Scientist: The starting design is an antibody Fv against an FHA domain-containing protein from Comamonas.

The target sequence: MAKDILVKDKKRLSLHTWSVEEGFSTIGRDPGSRFMLDHPSVSRSHGAFFLRERAGVLTIEDHGSTNGTLVNGVPVKRKILFAGDVVQIGDFQLYILQGSAAQGQPGPALGSGRA

The starting design: VH: EVQLQQSGPELVKPGASVKMSCKASGYDFTSYDMHWVKQKPGQGLEWIGYIDPSLDTTKYNEKFKGKATLTSDKSSSTAYMELSSLTSEDSAVYYCARSSPLDYWGQGTLVTVSA VL: DIVMTQSPATLSVTPGDRVSLSCRASQSILHVLHWYRQKSHESPRLLIKYASQRESGIPSRFSGSGSGSDFTLSINSVEPEDVGVYYCQNHYDGRITFGSGTKLEIK

This is the structural model for those sequences.
């Protein structure tokens, strides 16, 4: 079904939750982005999540953004994400949470371990 | 309805400059980049560059640096491109297109450089 | 620059045929590949975005697939209105490059 992501704005301590669904979901400052981050530190077409829910695989892509995309402090072009990972896009931190849908994952994340 | 209305055809002499316009309507002009694309008769598409109207920043294909200058006017929701030092190689149709991706295109401006 | 290579250059078909158009990037562009059709004397029209997402208003006979460096546009039953030149477009890294196009024509 979905993978929950806690979104934190570094400057404002504001918290939001995104639910990533099966398939390709764009991230960017562009109003057409599935996950809009309306801040100059974010590129209009910054990147995307790609979720294969039955396999339990969530991937982050950076689409050649100006400020890059970091996973746990390391710049990436593409990386598989796991619960506990932190993605930085501009002034935002995206905390990868345990998904609420368990189709490709056993009960609490213990059985899947990495998805 | 999103519309991009371009200025009419231009017949110009080698060595001159030409400035064409792309008037946007039906959306928030400053929320999207405006791209420019060249197409010589019977040939493919070639990217020139873009302008971000909100920041007045530009990015150019290296081939067109020094040839094309991109500007915009927020108050009239109009993007402009100026081509300098024209030669017969600049004879083409020039499109503006809203990104991202290029989902709406202007009708094109024909530039003919004739000795 | 990322070079986009399209094949075939021309594709002559009969209405109802299933066709596939190939687009290859000189390096990985992940999913940042878009497809356009340009009919004679018209501006290009967006068909498929991010390799596989059909733009609103595009008939379901159009589909896109691929990621990384190899991409395919498929038309599962060609109609006469599909005549035109099809371009793939890279937008990875904030830069745009277009393929040379595939001309689709009716026999």
């Amino acid at each position: 079904m979905a993978k929950d992501i806690l979104v934190k704005d570094k400057k404002r301590l504001s918290l939001h939750t995104w639910s990533v669904e099966e398939g390709f979901s764009t991230i960017g400052r562009d109003p057409g982005s599935r996950f809009m981050l309306d801040h100059p530190s974010v590129s209009r077409s910054h990147g995307a999540f790609f979720l294969r829910e039955r396999a339990g695989v969530l991937t982050i892509e950076d689409h050649g953004s100006t400020n890059g995309t970091l996973v746990n402090g390391v710049p990436v072009k593409r990386k598989i994400l796991f619960a506990g990972d932190v993605v930085q896009i501009g002034d935002f931190q995206l905390y990868i949470l345990q998904g609420s849908a368990a189709q490709g994952q056993p009960g609490p994340a213990l059985g899947s371990g990495r998805a | 309805e999103v519309q991009l209305q371009q200025s009419g055809p231009e017949l110009v002499k080698p060595g001159a400059s030409v400035k064409m316009s792309c008037k946007a309507s039906g959306y928030d002009f400053t929320s999207y980049d405006m791209h420019w694309v060249k197409q010589k008769p019977g040939q493919g598409l070639e990217w020139i560059g873009y302008i971000d109207p909100s920041l007045d920043t530009t990015k150019y294909n290296e081939k067109f640096k020094g040839k094309a200058t991109l500007t915009s006017d927020k108050s009239s929701s109009t993007a402009y491109m100026e081509l300098s030092s024209l030669t017969s190689e600049d004879s083409a149709v020039y499109y503006c297109a809203r990104s991202s991706p290029l989902d709406y295109w202007g009708q094109g401006t024909l530039v003919t450089v004739s000795a | 620059d990322i070079v986009m290579t399209q094949s075939p250059a021309t594709l002559s078909v009969t209405p109802g045929d299933r066709v596939s158009l190939s687009c290859r990037a000189s390096q990985s562009i992940l999913h940042v590949l878009h497809w356009y059709r340009q009919k004679s004397h018209e501006s290009p029209r967006l068909l498929i975005k991010y390799a596989s997402q059909r733009e609103s208003g595009i008939p379901s006979r159009f589909s896109g697939s691929g990621s990384g460096s190899d991409f395919t546009l498929s038309i599962n039953s060609v109609e006469p209105e599909d005549v035109g030149v099809y371009y793939c477009q890279n937008h990875y890294d904030g830069r745009i490059t277009f393929g040379s196009g595939t001309k689709l024509e009716i026999k």

How does it sit on the target?

Colleague: The structures and binding effects here are all computed, with nothing measured. Numbering runs sequentially along each chain, without an antibody scheme.

The heavy chain surrounds target R44, with salt bridges from heavy D33 and D52 and hydrogen bonds from heavy S54 and the backbones of heavy T30 and S31. Heavy D52 also pairs with target R29, and heavy Y32 lies against target D30 and P31. Light L30 and H31 meet target E61, light Y50 covers target F24 and T26, and all three light-chain loops reach target H63. This design is our first reference.

Scientist: Would light L30->G likely compromise the binder's hold on the target?

Colleague: Yes, the predicted hold is far weaker. The leucine, in CDR-L1, rests against target E61 and R78. Glycine removes that side chain and makes the backbone more flexible, either of which could unsettle the loop. The variant cannot be placed reliably on the target, so its contacts are unknown. The leucine stays.

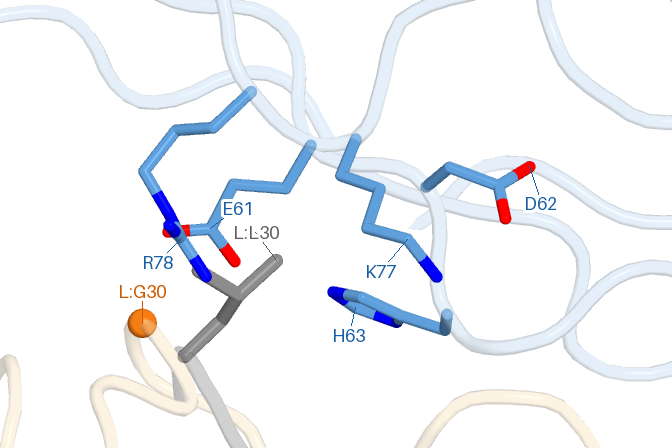
Light L30->G near target E61, H63 and R78, with the old side chain gray, the new residue orange and target residues blue. Here and below, any dashes link polar atoms that lie close in one sampled model; some don't hold up in repeat predictions, and the text doesn't count them.

Scientist: What is your best estimate for heavy S31->F: does it strengthen, weaken or preserve binding?

Colleague: It weakens binding, by this estimate. In CDR-H1, serine and phenylalanine both touch target P31 and hydrogen-bond to target R44 through the backbone, so the contacts don't explain the loss. A large oily ring may be poorly accommodated beside these polar loops. The reference keeps serine.

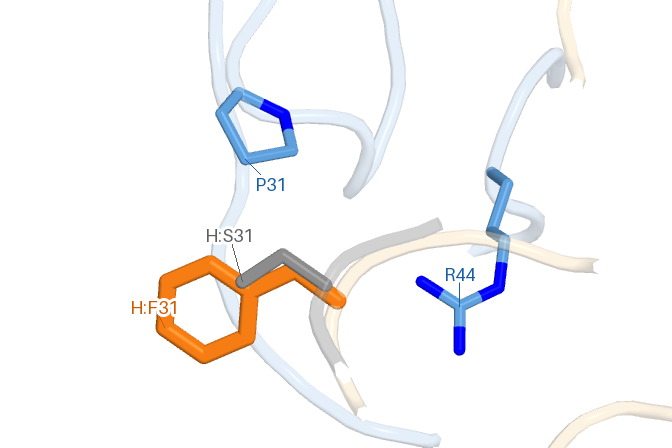
Heavy S31->F beside target P31 and R44.

Scientist: Does heavy P101->Y make the modelled association less stable?

Colleague: No, it is predicted to become more stable. The CDR-H3 proline has no lasting contact with the target, whereas tyrosine lies against target D30 and hydrogen-bonds to it. A long side chain with a hydroxyl suits a carboxylate, which plausibly explains the gain. Elsewhere, light H31 picks up target F50, while light Y92 and the backbone of light D93 let go of target H63. This variant becomes the reference.

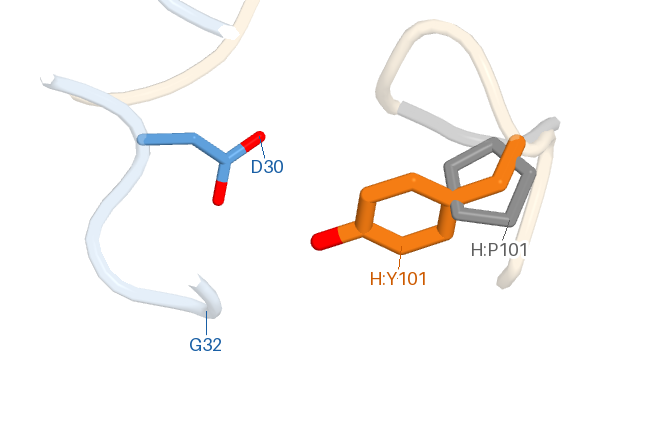
Heavy P101->Y with target D30 and G32.

Scientist: Is heavy S99->D expected to render the binder less effective?

Colleague: Yes, less effective in the prediction. In the new reference, this CDR-H3 serine also hydrogen-bonds to target D30. Aspartate replaces that bond with a negative charge close to another negative charge, and repulsion is a likely cause of the loss. Serine is retained.

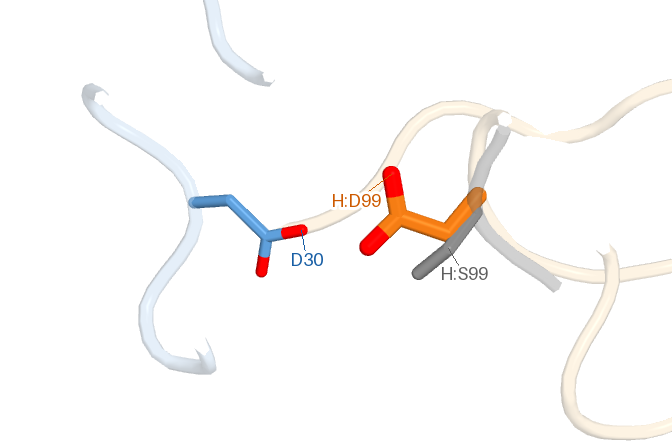
Heavy S99->D next to target D30.

Scientist: Tell me whether light A51->V/G94->E leaves predicted binding better or worse than the reference.

Colleague: Better, as modelled. Light position 51, in CDR-L2, makes no consistent target contact as either residue. Neither does the CDR-L3 glycine, but glutamate there reaches target T66 and accepts a hydrogen bond. Light Y92 and the backbone of light D93 also recover their contacts with target H63. The glutamate has the more visible role, but the swaps arrive together, so neither can take the credit. Both enter the reference.

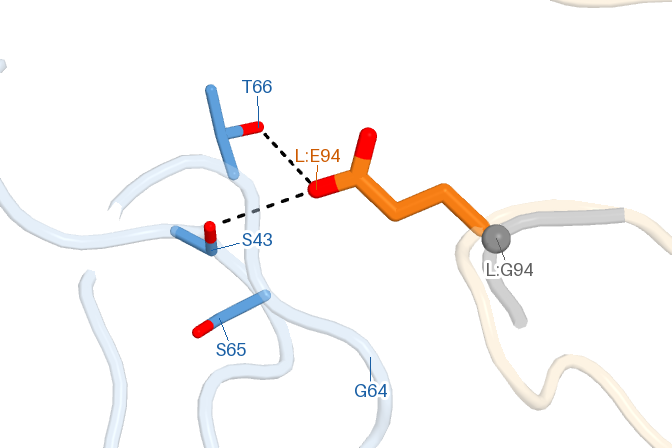
Light G94->E near target S43, G64, S65 and T66.

Scientist: What is the net effect when the reference is altered by light D93->G?

Colleague: A net gain in predicted binding. This CDR-L3 position bonds to target H63 backbone to backbone, which glycine does too, and neighboring light Y92 now settles against target G64. Glycine may let the loop fit more closely, or it may help to shed a charge that has no salt-bridge partner on the target. The swap is carried forward.

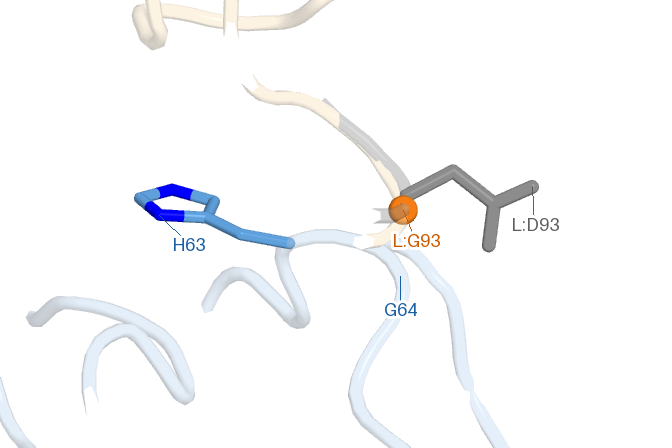
Light D93->G beside target H63 and G64.

Scientist: Would heavy D33->E/light L30->K likely compromise the hold?

Colleague: Yes, and the predicted loss is large. In CDR-H1, the longer glutamate still touches target R44 but loses the salt bridge. At light 30, where leucine now contacts only target E61, lysine meets target E61, H63 and K77. Its positive charge may sit badly near target K77 and R78, and the glutamate may fit poorly, but this variant cannot separate the effects. Neither swap is kept.

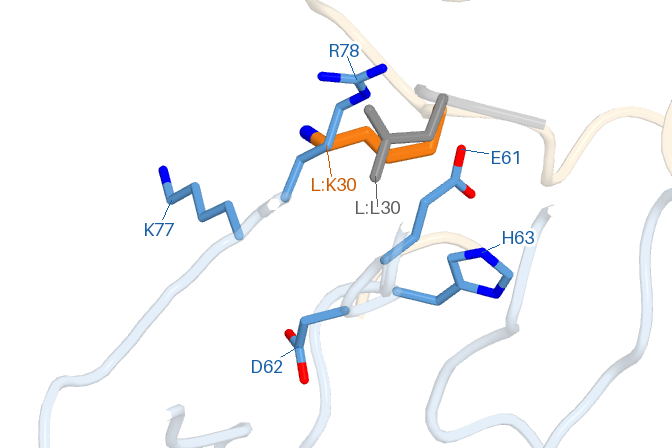
Light L30->K among target E61, H63, K77 and R78.

Scientist: By your estimate, does light L30->F strengthen, weaken or preserve binding?

Colleague: It roughly preserves it, by this estimate. Phenylalanine keeps leucine's contact with target E61 and extends to target K77 and R78. Either hydrophobic residue can presumably rest on the carbon stretches of charged side chains, and the wider contact brings no clear benefit. The reference keeps leucine.

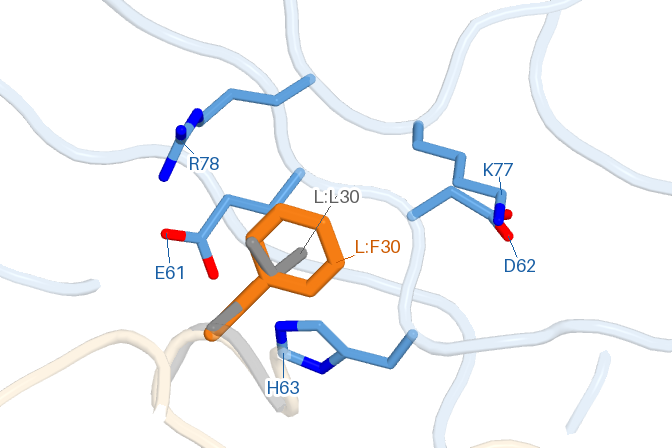
Light L30->F with target E61, K77 and R78.

Scientist: Does heavy Y32->D make the computed association less stable?

Colleague: Yes, it is predicted to be less stable. The CDR-H1 tyrosine covers target D30 and P31. Aspartate gives up that cover and brings a like charge near target D30, which also loses its hydrogen bond from heavy S99 and its packing with heavy Y101. Repulsion and the missing ring probably disturb the whole cluster. The tyrosine stays.

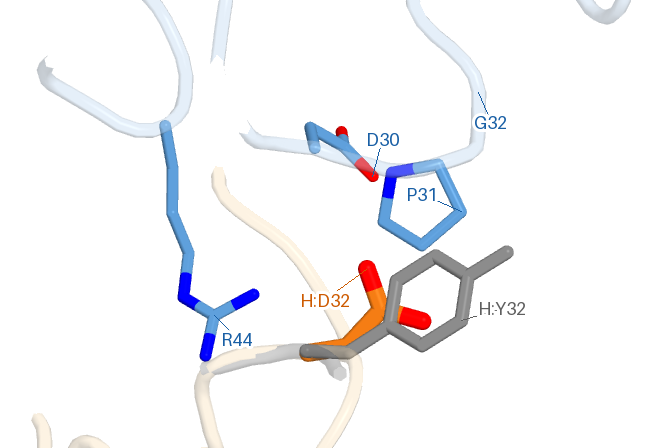
Heavy Y32->D near target D30, P31 and R44.

Scientist: Would light L30->F/S52->A be expected to render the binder less effective?

Colleague: No, it is modelled as about equally effective. Phenylalanine again reaches beyond target E61 to K77 and R78. Light position 52, in CDR-L2, has no stable contact with the target as serine or alanine, so its hydroxyl appears dispensable. The reference is unchanged.

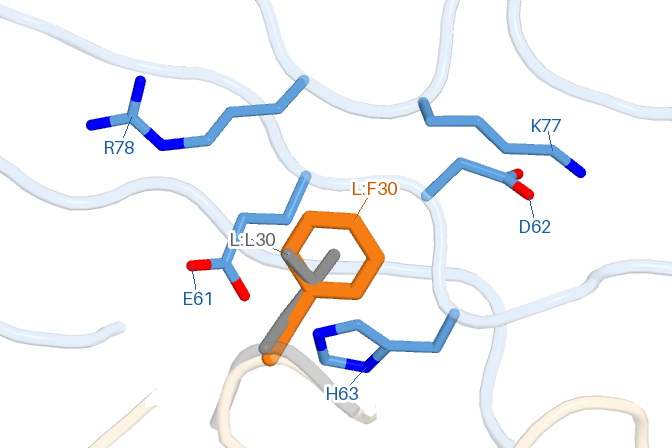
Light L30->F, from the paired swap, near target E61, K77 and R78.

Scientist: Tell me whether heavy T30->W leaves modelled binding better or worse.

Colleague: Neither; predicted binding looks about equal. This CDR-H1 position hydrogen-bonds to target R44 through its backbone, and tryptophan keeps that bond. The big ring finds no target contact, which probably explains why it matters so little. Threonine remains.

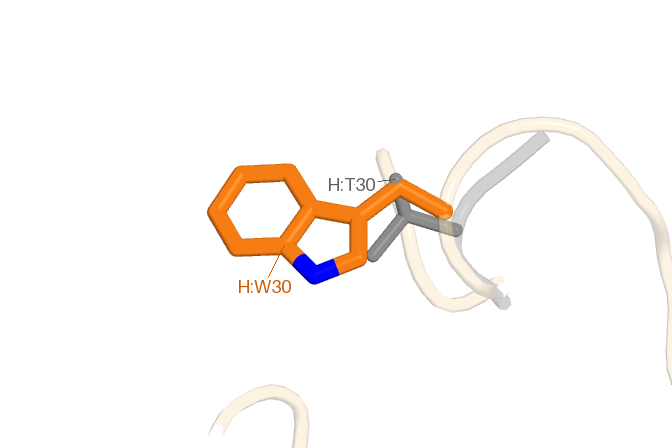
Heavy T30->W, with no target residue close enough to be drawn.

Scientist: What is the net effect of heavy D33->N on the reference?

Colleague: Essentially none on predicted binding. Asparagine stays against target R44 and trades the salt bridge for a hydrogen bond. Elsewhere, light E94 loses the hydrogen bonds it makes in the reference to target S43 and T66. A polar group of aspartate's size seems sufficient at heavy 33, perhaps because heavy D52 still offers the arginine a negative charge. The swap is not adopted.

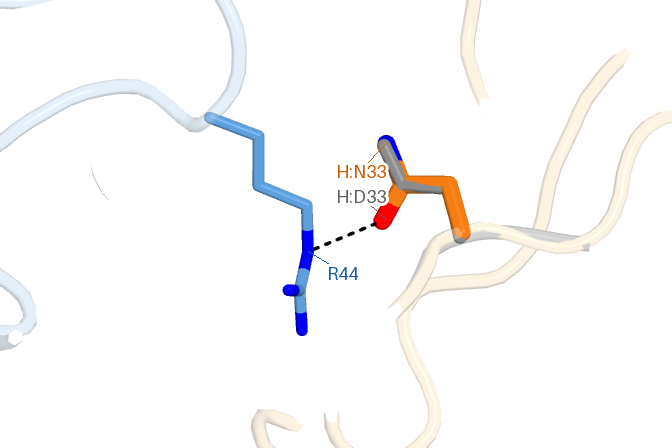
Heavy D33->N beside target R44.

Scientist: Would light E94->R likely compromise the hold?

Colleague: Unlikely; the predicted hold stays about the same. Glutamate hydrogen-bonds to target S43 and T66, while arginine bonds to T66 and leans against it. Heavy S99 also loses its bond to target D30. Since reversing the charge is tolerated, reach and hydrogen bonding may matter more than charge beside these neutral hydroxyls. The reference keeps glutamate.

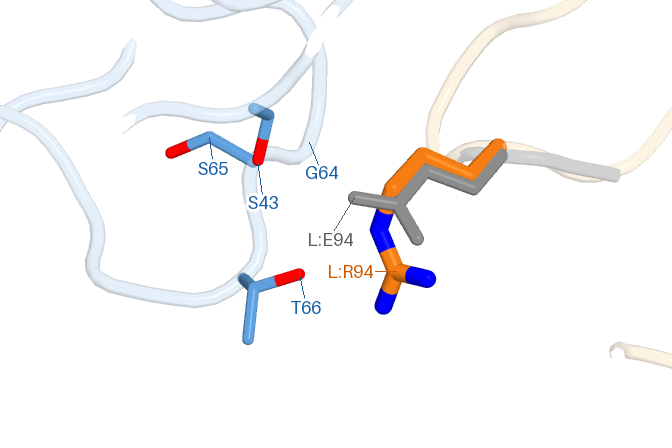
Light E94->R near target S43 and T66.

Scientist: Could you estimate whether heavy S99->K/light L30->E strengthens, weakens or preserves binding?

Colleague: It weakens it, by this estimate. Lysine might seem a natural partner for target D30, yet it loses serine's bond and finds no lasting contact, and heavy Y101 comes away from that aspartate too. The glutamate at light 30 touches target E61 and H63 and forms a salt bridge with target R78, but puts its charge close to that of E61. Light Y50 loses its bond to target S45, while light E94 gains one to the backbone of target R44. Either swap could be responsible, and both are dropped.

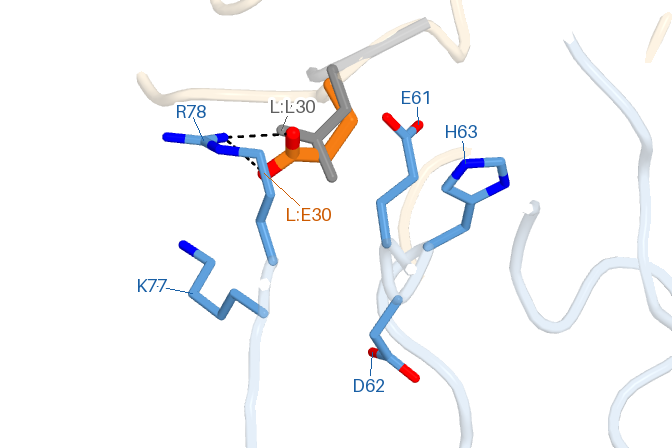
Light L30->E among target E61, H63 and R78.

Scientist: Does heavy D33->E/light L30->D make the modelled association less stable?

Colleague: Yes, less stable as predicted. Heavy E33 again touches target R44 without a salt bridge. Light D30 still contacts target E61, but now as a like charge, and light H31 loses its packing there. The loss is smaller than with heavy D33->E/light L30->K, suggesting that lysine is the more disruptive residue at light 30 in this pairing. The cost of heavy E33 alone is unknown. The reference stands.

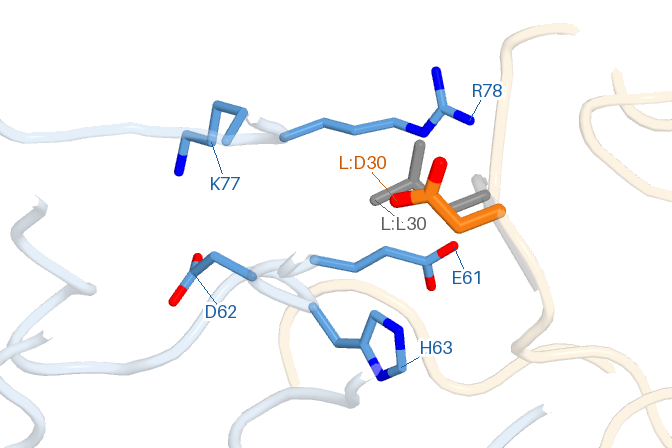
Light L30->D near target E61, H63 and R78.

Scientist: Which design comes out best overall?

Colleague: The one carrying heavy P101->Y and light A51->V/D93->G/G94->E. It is predicted to bind far better than the start, and its interface is modelled with confidence.

Its sequence: VH: EVQLQQSGPELVKPGASVKMSCKASGYDFTSYDMHWVKQKPGQGLEWIGYIDPSLDTTKYNEKFKGKATLTSDKSSSTAYMELSSLTSEDSAVYYCARSSYLDYWGQGTLVTVSA VL: DIVMTQSPATLSVTPGDRVSLSCRASQSILHVLHWYRQKSHESPRLLIKYVSQRESGIPSRFSGSGSGSDFTLSINSVEPEDVGVYYCQNHYGERITFGSGTKLEIK

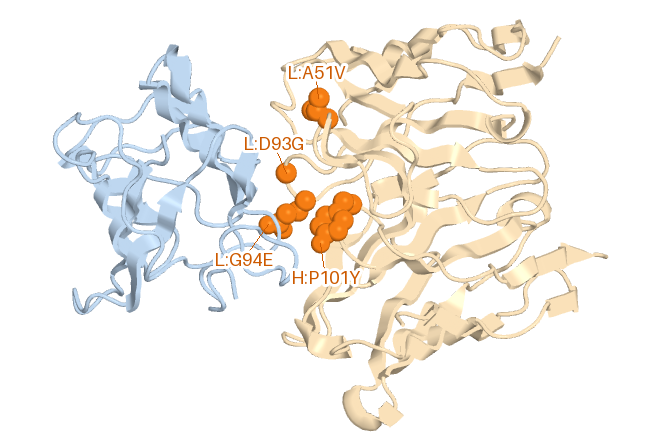
The whole final complex, with the target pale blue, the binder pale orange and side chains that differ from the start as orange spheres.

Scientist: So what does this target want from a binder?

Colleague: Around target D30 and P31, the predictions favor neutral hydrogen-bond donors and aromatic cover, supplied by heavy Y32, S99 and Y101. At target R44 they favor keeping the short polar side chains of heavy D52 and S54, with aspartate or asparagine at heavy 33. Heavy 30 and 31 both contribute backbone bonds, but heavy 30 tolerates a large ring while heavy 31 does better with serine.

On the light chain, they favor a sizeable hydrophobic residue, leucine or phenylalanine, at position 30 against target E61. Along target H63 to T66 they favor glycine at light 93 and accept a long polar side chain of either charge at light 94. Light H31, Y50, H91 and Y92 also carry the modelled interface, though no variant tests them.

The predictions argue against acids at heavy 32 or 99, phenylalanine at heavy 31 and glycine at light 30. Charged residues at light 30, lysine at heavy 99 and glutamate at heavy 33 also look best avoided, though that evidence comes only from paired swaps.